Mutating a minibinder against an oxidoreductase

The target is an oxidoreductase, or one domain of it: MHKDDICCHVDSEDLRRFIGQSLTACGADEDSSAAVVRALVTASLMGVDSHGLRLLPHYVKELEGGRVRGAPRLQIEQRLAATAVLDAGHGFGHLAGYRAVEHAVGMAREVGVGCVAVGNSSHFGAAGCYALAAAEQGMLGMALCNSDPFVLLHGSRRAFHGTNPIAFAAPVEGQKPYLLDMATSSVPWNRVQQYSAIGRSLPPDIAAADDGSTTTDAGEVAALLPLGGAGFGFKGAGLAGMVEILSSTLANMVHGFHLLPMGGEDMSTPRGVGHFFLVMNPEAFCDRAIFQQRMAAYLKDLRAMTGVGEQPVLAPGDREWLCHQQRSREGIPLDRAQRDAYCELSQHLQIPALTEQHRAG

The starting binder is a helical miniprotein: SALYQDLKDFLELYFGELNLSEENQQRYEDFLAKMEEFIDAALGTDDLDERIRLMNEFIDEMEAFFGHFGLYSLQDYIFDQFHEFLI

Here is the predicted structure of the unmutated complex.
Amino acid sequence: MHKDDICCHVDSEDLRRFIGQSLTACGADEDSSAAVVRALVTASLMGVDSHGLRLLPHYVKELEGGRVRGAPRLQIEQRLAATAVLDAGHGFGHLAGYRAVEHAVGMAREVGVGCVAVGNSSHFGAAGCYALAAAEQGMLGMALCNSDPFVLLHGSRRAFHGTNPIAFAAPVEGQKPYLLDMATSSVPWNRVQQYSAIGRSLPPDIAAADDGSTTTDAGEVAALLPLGGAGFGFKGAGLAGMVEILSSTLANMVHGFHLLPMGGEDMSTPRGVGHFFLVMNPEAFCDRAIFQQRMAAYLKDLRAMTGVGEQPVLAPGDREWLCHQQRSREGIPLDRAQRDAYCELSQHLQIPALTEQHRAG
Amino acid sequence: SALYQDLKDFLELYFGELNLSEENQQRYEDFLAKMEEFIDAALGTDDLDERIRLMNEFIDEMEAFFGHFGLYSLQDYIFDQFHEFLI
């Protein structure tokens, strides 16, 4: 495929309109559409493009095929004061995620913490979206999810866990939150594909061939190593297992080894993805003002650490917030394939096309 | 190019607010010039093999620059943008 610079930029408000109209046209209810819009546009503004606007065509296929229900019956069962279980009714994971966090925030306001395990769910985009939602309400937030297998155990020959992300966010007065969103794998799978596309050797200790041996040849890669690599991968594999237990086992879902893949040709069978959300109220531990002062001092000292080039270092979330600032002002860039896919959706669903902004170049 | 301008504006949000030494300011300006040269050369050819060759040459410069500062999350973002819009 021939690439030819940024094709156009689109305004984030127009993108919100387009995604919402697309999902509604496919039979998604208002709450489902709004949740997907929120998550996809947030990810695209943060420059997390793997979980942003490029996912909409796939979600339309899942919805039209019946894998994802557009008007699910979400049911929350309160178990104890700080714990609940949410049945997502095979709806969009974005809806389940925001509803779970909203419920957990309510529990955290009442008793200091709230946990929600989610089952019968679907892909929920970037885990950071839900940690962020908690932080935007002044809470600490964690979001976890399993996925289909891409990552070895430490010393195994076959992939067992997915990338099994951990997201965490903390509020910062007058600033964007501290925001961690990480896979428990060595790298994202897409990085292997990128190195393969340009014939470049991978860094050591990130990937394995089909016999489980480590490789730097991107063309030989059959699986990722866990975080920690060949020598210390038991740490990342252990974290991935923690994510698996909290996301699937607690929610009575099959674990990721048995999970139907997100991709492939079957868009009719629900996947049964699990999620886990934890929300903590800082006021349950100390005065709000003291928490705010300590967070500010921590980040000030963190960013003041002298980097190798004697410049401030970045805290988790800082790169995302720089991108968010730029893209909120200048629009979200699309390549030609993405623009064409959105034009095709516009025609297929009979909704107004995106308004394209063009820059000299 | 639109890509170069987008990436330059992105980097300016971080680097434009810093009080860099003369040496580090020059490193940054040199990097921007090399990035512009790479992007212009890549967009000036339809030959994917030539774009790959150019990109592999520039990756060495990119790793040296961001490695000097320890700014690997910015490097990762820039690398992703090259793949999105040039490869």

The site spans the target's N-terminal residues, a helix from Arg191 to Ile198 followed by Arg200, a loop around Gln311, and a helix carrying Arg319, Leu322 and Arg327. All structures and effects on binding here come from prediction, not from experiment. Each variant is made from and compared with the template, the best design so far. Residues numbered up to 87 are the binder's unless marked as the target's; higher numbers are always the target's.

What does Ile59→Leu do in helix 3?

Result: Predicted binding is much weaker. Ile59 packs against Arg200, whereas the variant cannot be placed reliably on the target. The contacts do not explain why so conservative a mutation costs so much.

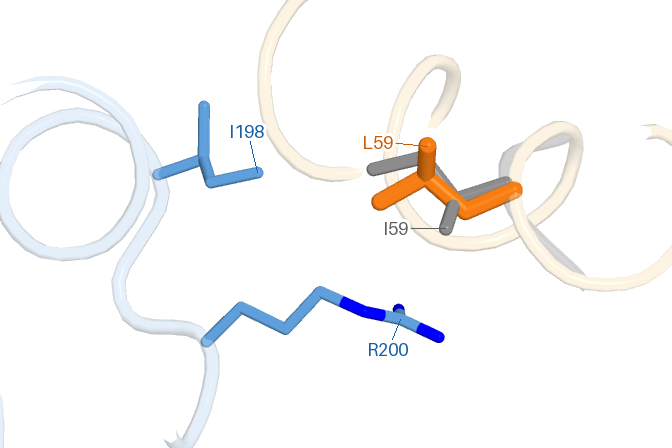
Ile59→Leu overlaid on the template's pose near Ile198 and Arg200, with the old side chain gray, the new one orange and target residues blue. Throughout, dashed lines are the polar contacts of just the one model drawn; the text follows the consensus of the predictions, so the two can differ.

What follows from Ile87→Phe at the C-terminus?

Result: This variant is predicted to bind far more weakly. Ile87 rests on Ile198. Phenylalanine is also hydrophobic, though bulkier, but the variant's position is too uncertain to reveal a cause.

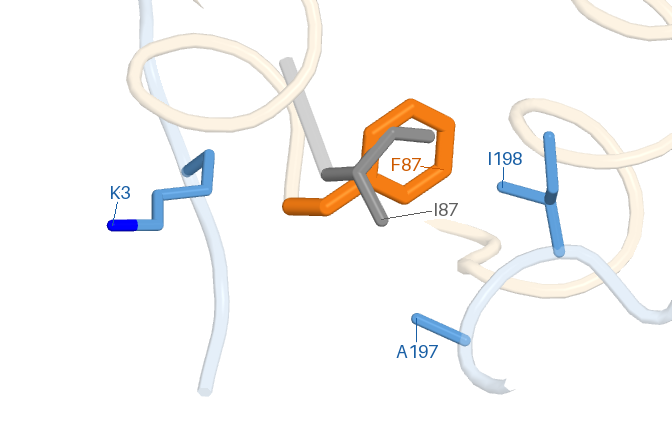
Ile87→Phe overlaid on the template's pose, with target Lys3, Ala197 and Ile198.

How does Asp6→Tyr in helix 1 fare?

Result: Predicted binding is stronger, and this variant becomes the template. Asp6 touches target Ile6 but sits near the like-charged Glu330. Tyrosine keeps that packing and a backbone hydrogen bond to Gln326, adds packing on target His9, Gln326 and Pro333, and hydrogen-bonds to Arg327. Better filling and less repulsion probably both help.

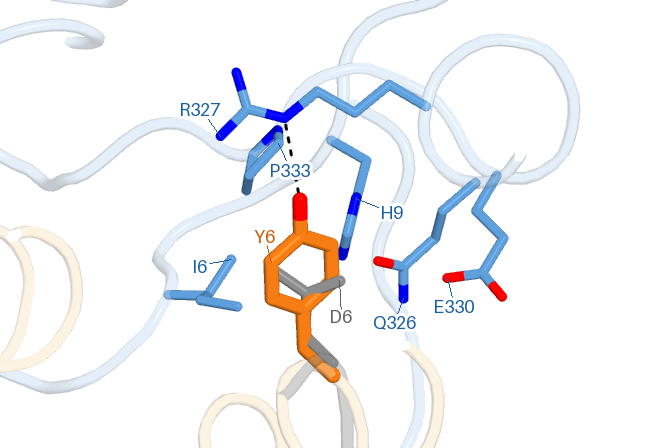
Asp6→Tyr with target Ile6, His9, Gln326, Arg327, Glu330 and Pro333.

What about Phe79→Glu, Phe85→Glu and Ile87→Trp together?

Result: Predicted binding becomes much weaker, and no dependable arrangement emerges. In the template, Phe79 lies against Arg191, Gln194, Tyr195 and Ile198, Phe85 against target Ile6, Pro333 and Leu334, and Ile87 against Ile198. Charges plausibly suit the two phenylalanine sites poorly, but no mutation can be singled out.

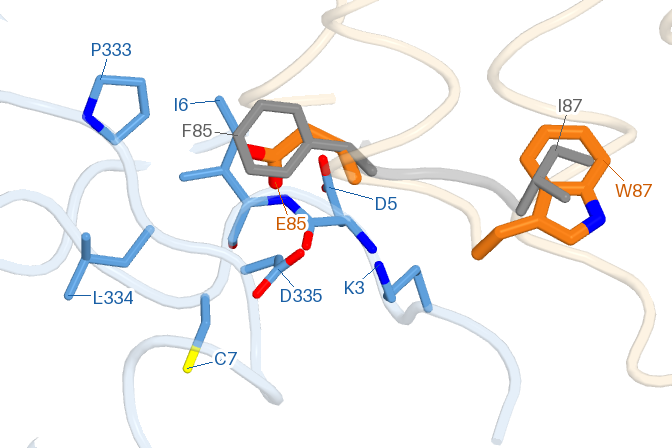
Phe85→Glu and Ile87→Trp overlaid on the template's pose, with target Lys3, Ile6, Pro333 and Leu334.

What does Ile59→Leu do on the Tyr6 template?

Result: Predicted binding is essentially unchanged. Leucine packs on Arg200 just as isoleucine does, so the earlier loss may reflect a fragile starting complex rather than a need for isoleucine.

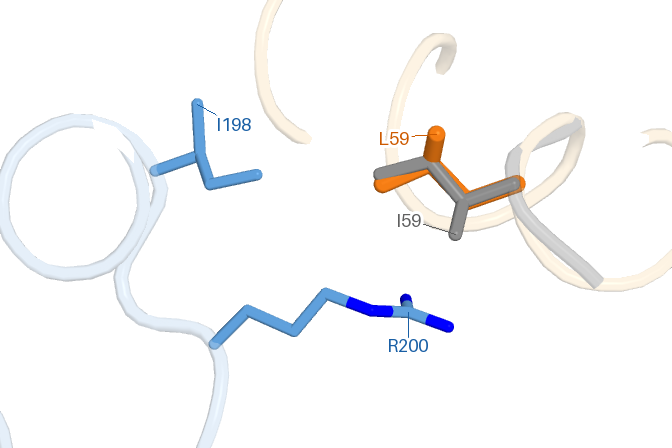
Ile59→Leu beside Ile198 and Arg200.

How do Leu13→Tyr, Asn56→Asp and Glu84→Tyr combine?

Result: The prediction is for much weaker binding. Tyr13 keeps leucine's packing and adds a hydrogen bond to Arg329. Asp56 forms a salt bridge with Arg200 but drops the hydrogen bond to the Ile198 backbone, and Glu63 loses its own bridge to Arg200. Tyr84 replaces a salt bridge to target Arg54 with packing. The lost polar contacts may outweigh the new ones.

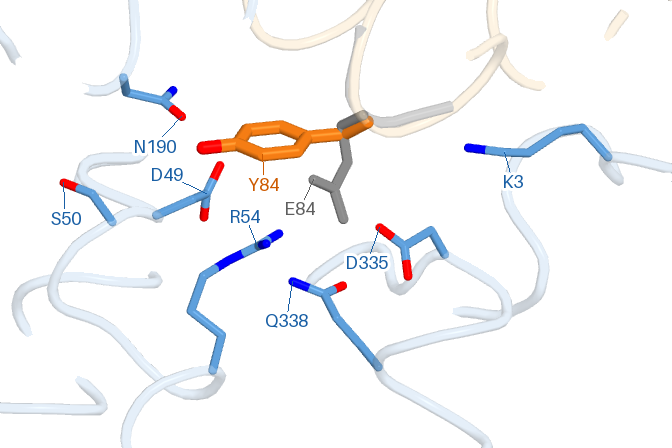
Glu84→Tyr with target Asp49, Arg54, Asp335 and Gln338.

What is the effect of Phe10→Gln, Leu13→Thr and His83→Phe?

Result: Predicted binding is far weaker. Phe10 covers Arg319, Leu322 and Cys323, whereas glutamine touches only Gln326. Thr13 keeps Leu322 but no longer reaches Gln326. Phe83 adds packing on Ile198, as Met55 and Phe79 lose theirs. Stripping hydrophobic bulk from helix 1 is a likely cause.

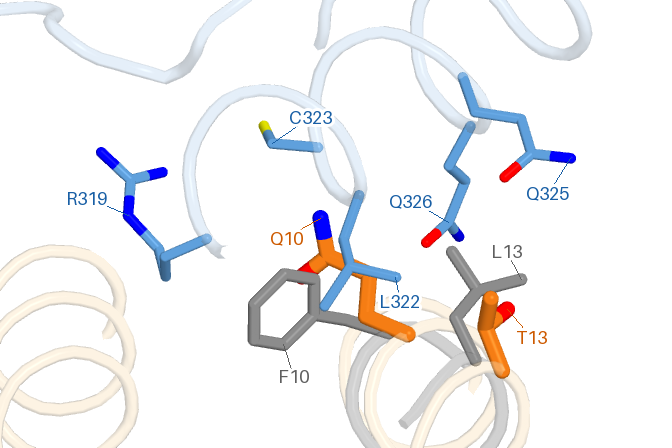
Phe10→Gln and Leu13→Thr facing Arg319, Leu322, Cys323 and Gln326.

And His83→Phe with Glu84→Gln and Ile87→Phe?

Result: Stronger binding is predicted, and all three mutations enter the template. Phe83 extends histidine's packing from Gln194 to Ile198, which Phe87 also touches. Gln84 gives up the salt bridge to target Arg54, but removes a negative charge beside Asp335 and hydrogen-bonds to Gln338. The credit cannot be divided, though Phe87, costly in the starting design, is tolerated here.

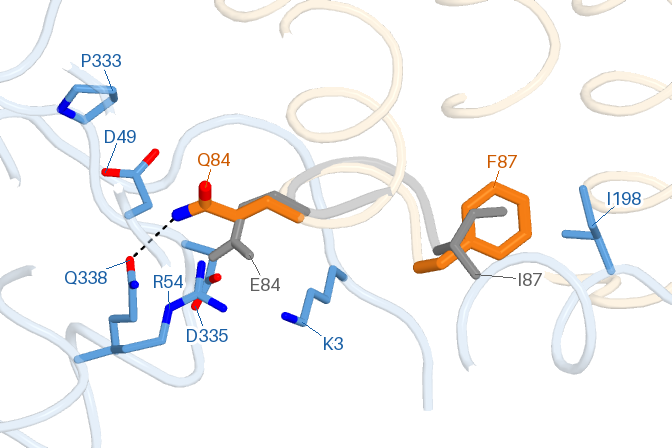
Glu84→Gln and Ile87→Phe with target Arg54, Ile198, Asp335 and Gln338.

What do Phe79→His, Asp80→Tyr and Phe83→Ala do in helix 4?

Result: Binding is predicted to be much weaker. His79 hydrogen-bonds to Gln194 but leaves Arg191 and Tyr195. Tyr80 packs on target Asp49 and Gln194 without aspartate's salt bridge to Arg191, and Ala83 falls short of Ile198. Together they seem to loosen the hold on this target helix.

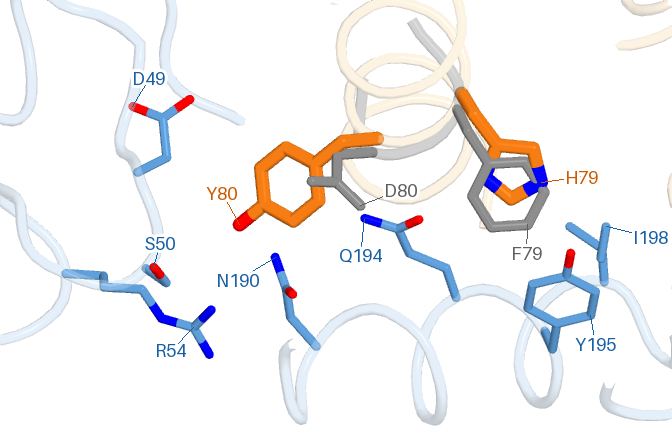
Phe79→His and Asp80→Tyr near target Asp49, Gln194, Tyr195 and Ile198.

How do Leu13→Ala, Arg51→Asn and Phe83→Trp perform?

Result: Predicted binding is weaker. Ala13 only grazes Leu322, and Asn51 loses arginine's hydrogen bond to the backbone of target Lys3. Trp83 keeps phenylalanine's contacts and adds Ala197, but the neighboring Asp80 and Gln84 lose hydrogen bonds. Either the shortened side chains or the larger ring could be responsible.

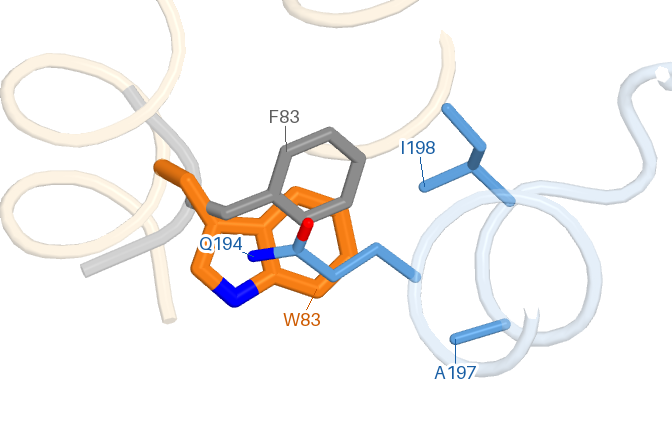
Phe83→Trp against Gln194, Ala197 and Ile198.

What comes of Asp46→Glu in a binder loop?

Result: Predicted binding stays about level. Asp46 merely brushes target His2 and glutamate makes no lasting contact, so little seems to be at stake.

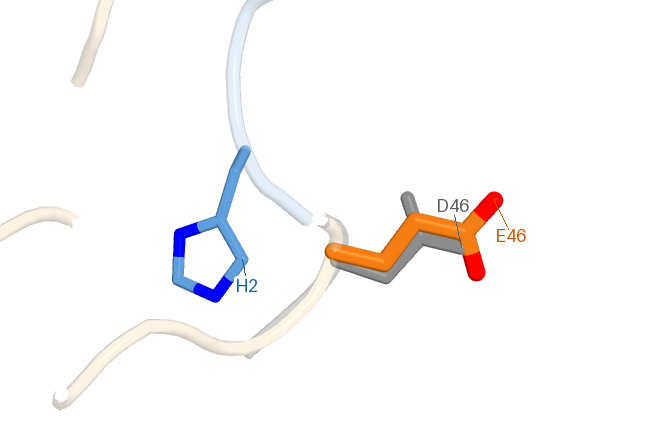
Asp46→Glu near target His2.

And Thr45→Tyr, next door?

Result: There is no clear change in predicted binding. Neither side chain holds a contact with the target. Tyr14 slips off Leu322 and Glu63 loses its bridge to Arg200, apparently at little cost.

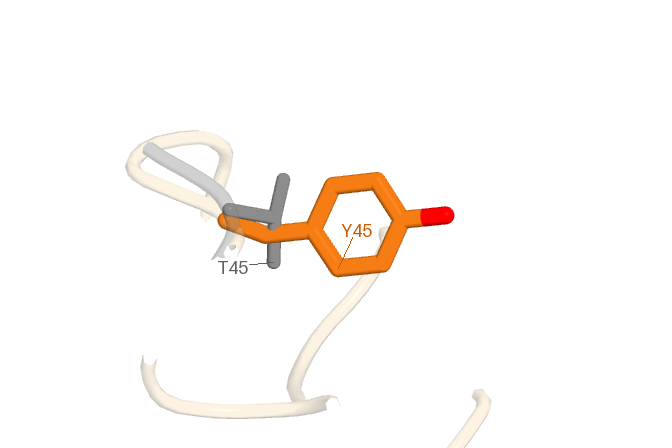
Thr45→Tyr, with no target residue near enough to draw.

What does Phe69→His do in helix 3?

Result: The variant is predicted to bind about as well as the template. Histidine preserves the packing on Gly309 and Gln311 and the backbone hydrogen bond to Gln311, adding another hydrogen bond there. This polar loop seems to accept either ring.

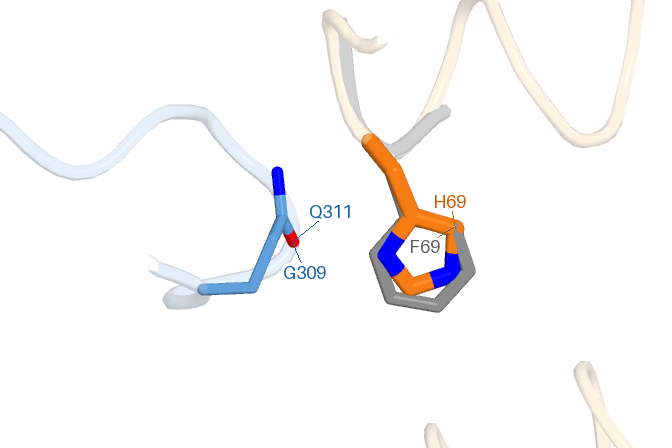
Phe69→His beside Gly309 and Gln311.

What happens with Phe10→Leu, Leu13→Tyr and Leu71→Met?

Result: Predicted binding turns much weaker. Leu10 trades Arg319 for Gln326, and Tyr13 leaves Leu322 to hydrogen-bond with Arg329 and Glu330. Met71 keeps Leu314 but loses Gln311, while Tyr14 and Phe69 also lose contacts with that loop. New polar bonds apparently do not make up for the disturbed packing.

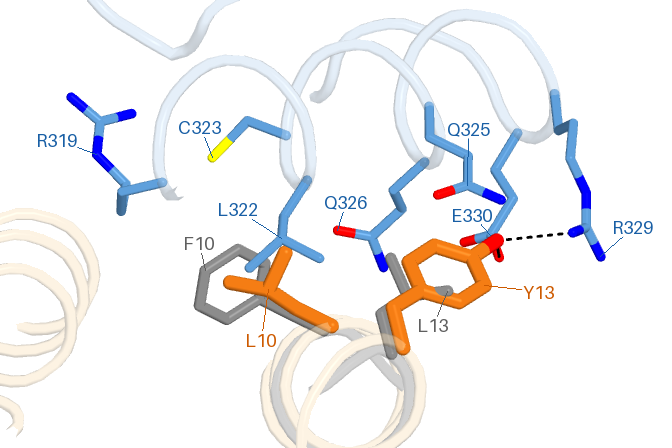
Phe10→Leu and Leu13→Tyr with Arg319, Leu322, Gln326, Arg329 and Glu330.

How does Gln84→Lys compare?

Result: Predicted binding holds roughly steady. Lysine gives up the hydrogen bond to Gln338 for one to the Pro333 backbone and a salt bridge with target Asp49, but approaches the like-charged Arg327. These effects may cancel.

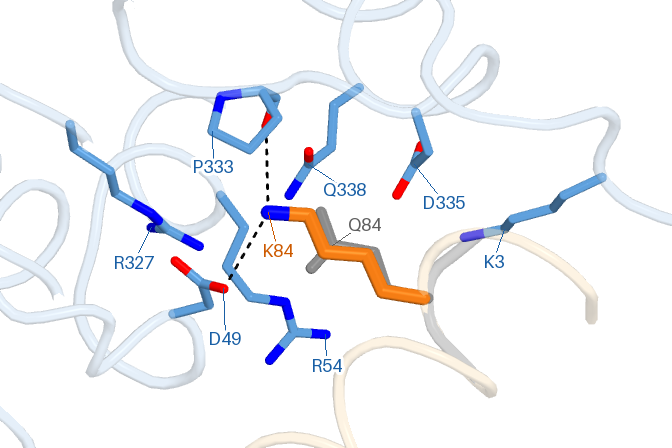
Gln84→Lys among target Asp49, Arg327, Pro333, Asp335 and Gln338.

What of Tyr6→Glu, Ala41→Gln and Gln84→Met?

Result: Predicted binding is about the same. Glu6 loses Pro333 and Arg327 and brings a negative charge back near Glu330, but hydrogen-bonds to target His9. Position 41 stays clear of the target. Met84 loses Gln338 while packing on target Asp49 and Asp335, and its backbone bonds to target Lys3. The gains may offset the losses, so tyrosine is not the only workable residue at position 6.

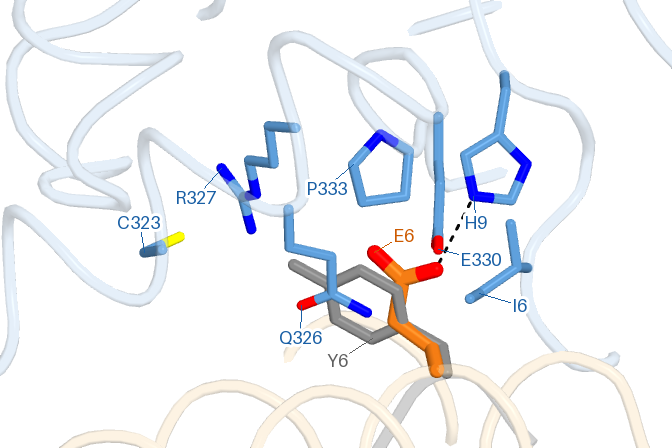
Tyr6→Glu with target Ile6, His9, Arg327, Glu330 and Pro333.

The best design carries Asp6→Tyr, His83→Phe, Glu84→Gln and Ile87→Phe. Its modelled interface is confident, and its predicted binding is much stronger than the starting binder's.

Its sequence is: SALYQYLKDFLELYFGELNLSEENQQRYEDFLAKMEEFIDAALGTDDLDERIRLMNEFIDEMEAFFGHFGLYSLQDYIFDQFFQFLF

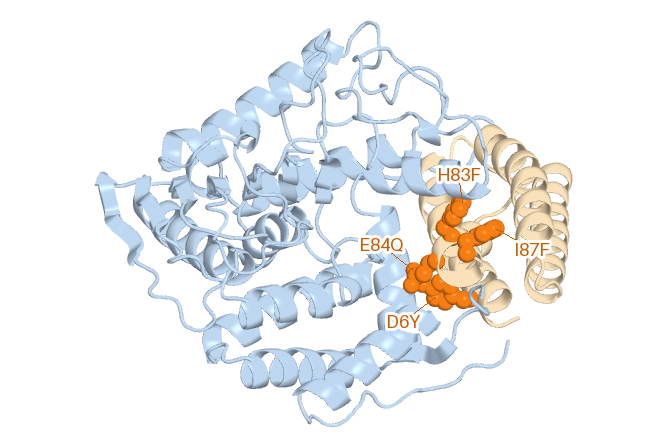
The final complex, with the target pale blue, the binder pale orange and the mutated side chains as orange spheres.

For this target, the predictions favor hydrophobic side chains on three surfaces: Phe10 and Leu13 around Leu322; Phe79, Phe83 and Phe87 along the helix from Arg191 to Ile198; and Phe85 against target Ile6, Pro333 and Leu334. Tyrosine is preferred to aspartate at position 6, the only gain traced to a single mutation. Around this packing, Asp76 and Asp80 pair with Arg191, while Asn56 and Asp60 hold Arg200. Position 84 accepts glutamine, lysine or, alongside other mutations, methionine, and positions 45, 46, 59 and 69 tolerate the mutations tried once Tyr6 is present.

The predictions argue against shrinking Phe10, Leu13 or Phe83, putting charged or polar residues in place of Phe79 and Phe85, and giving position 13 a tyrosine, although each warning rests on combined mutations. They favor keeping the existing packing over trading it for extra hydrogen bonds.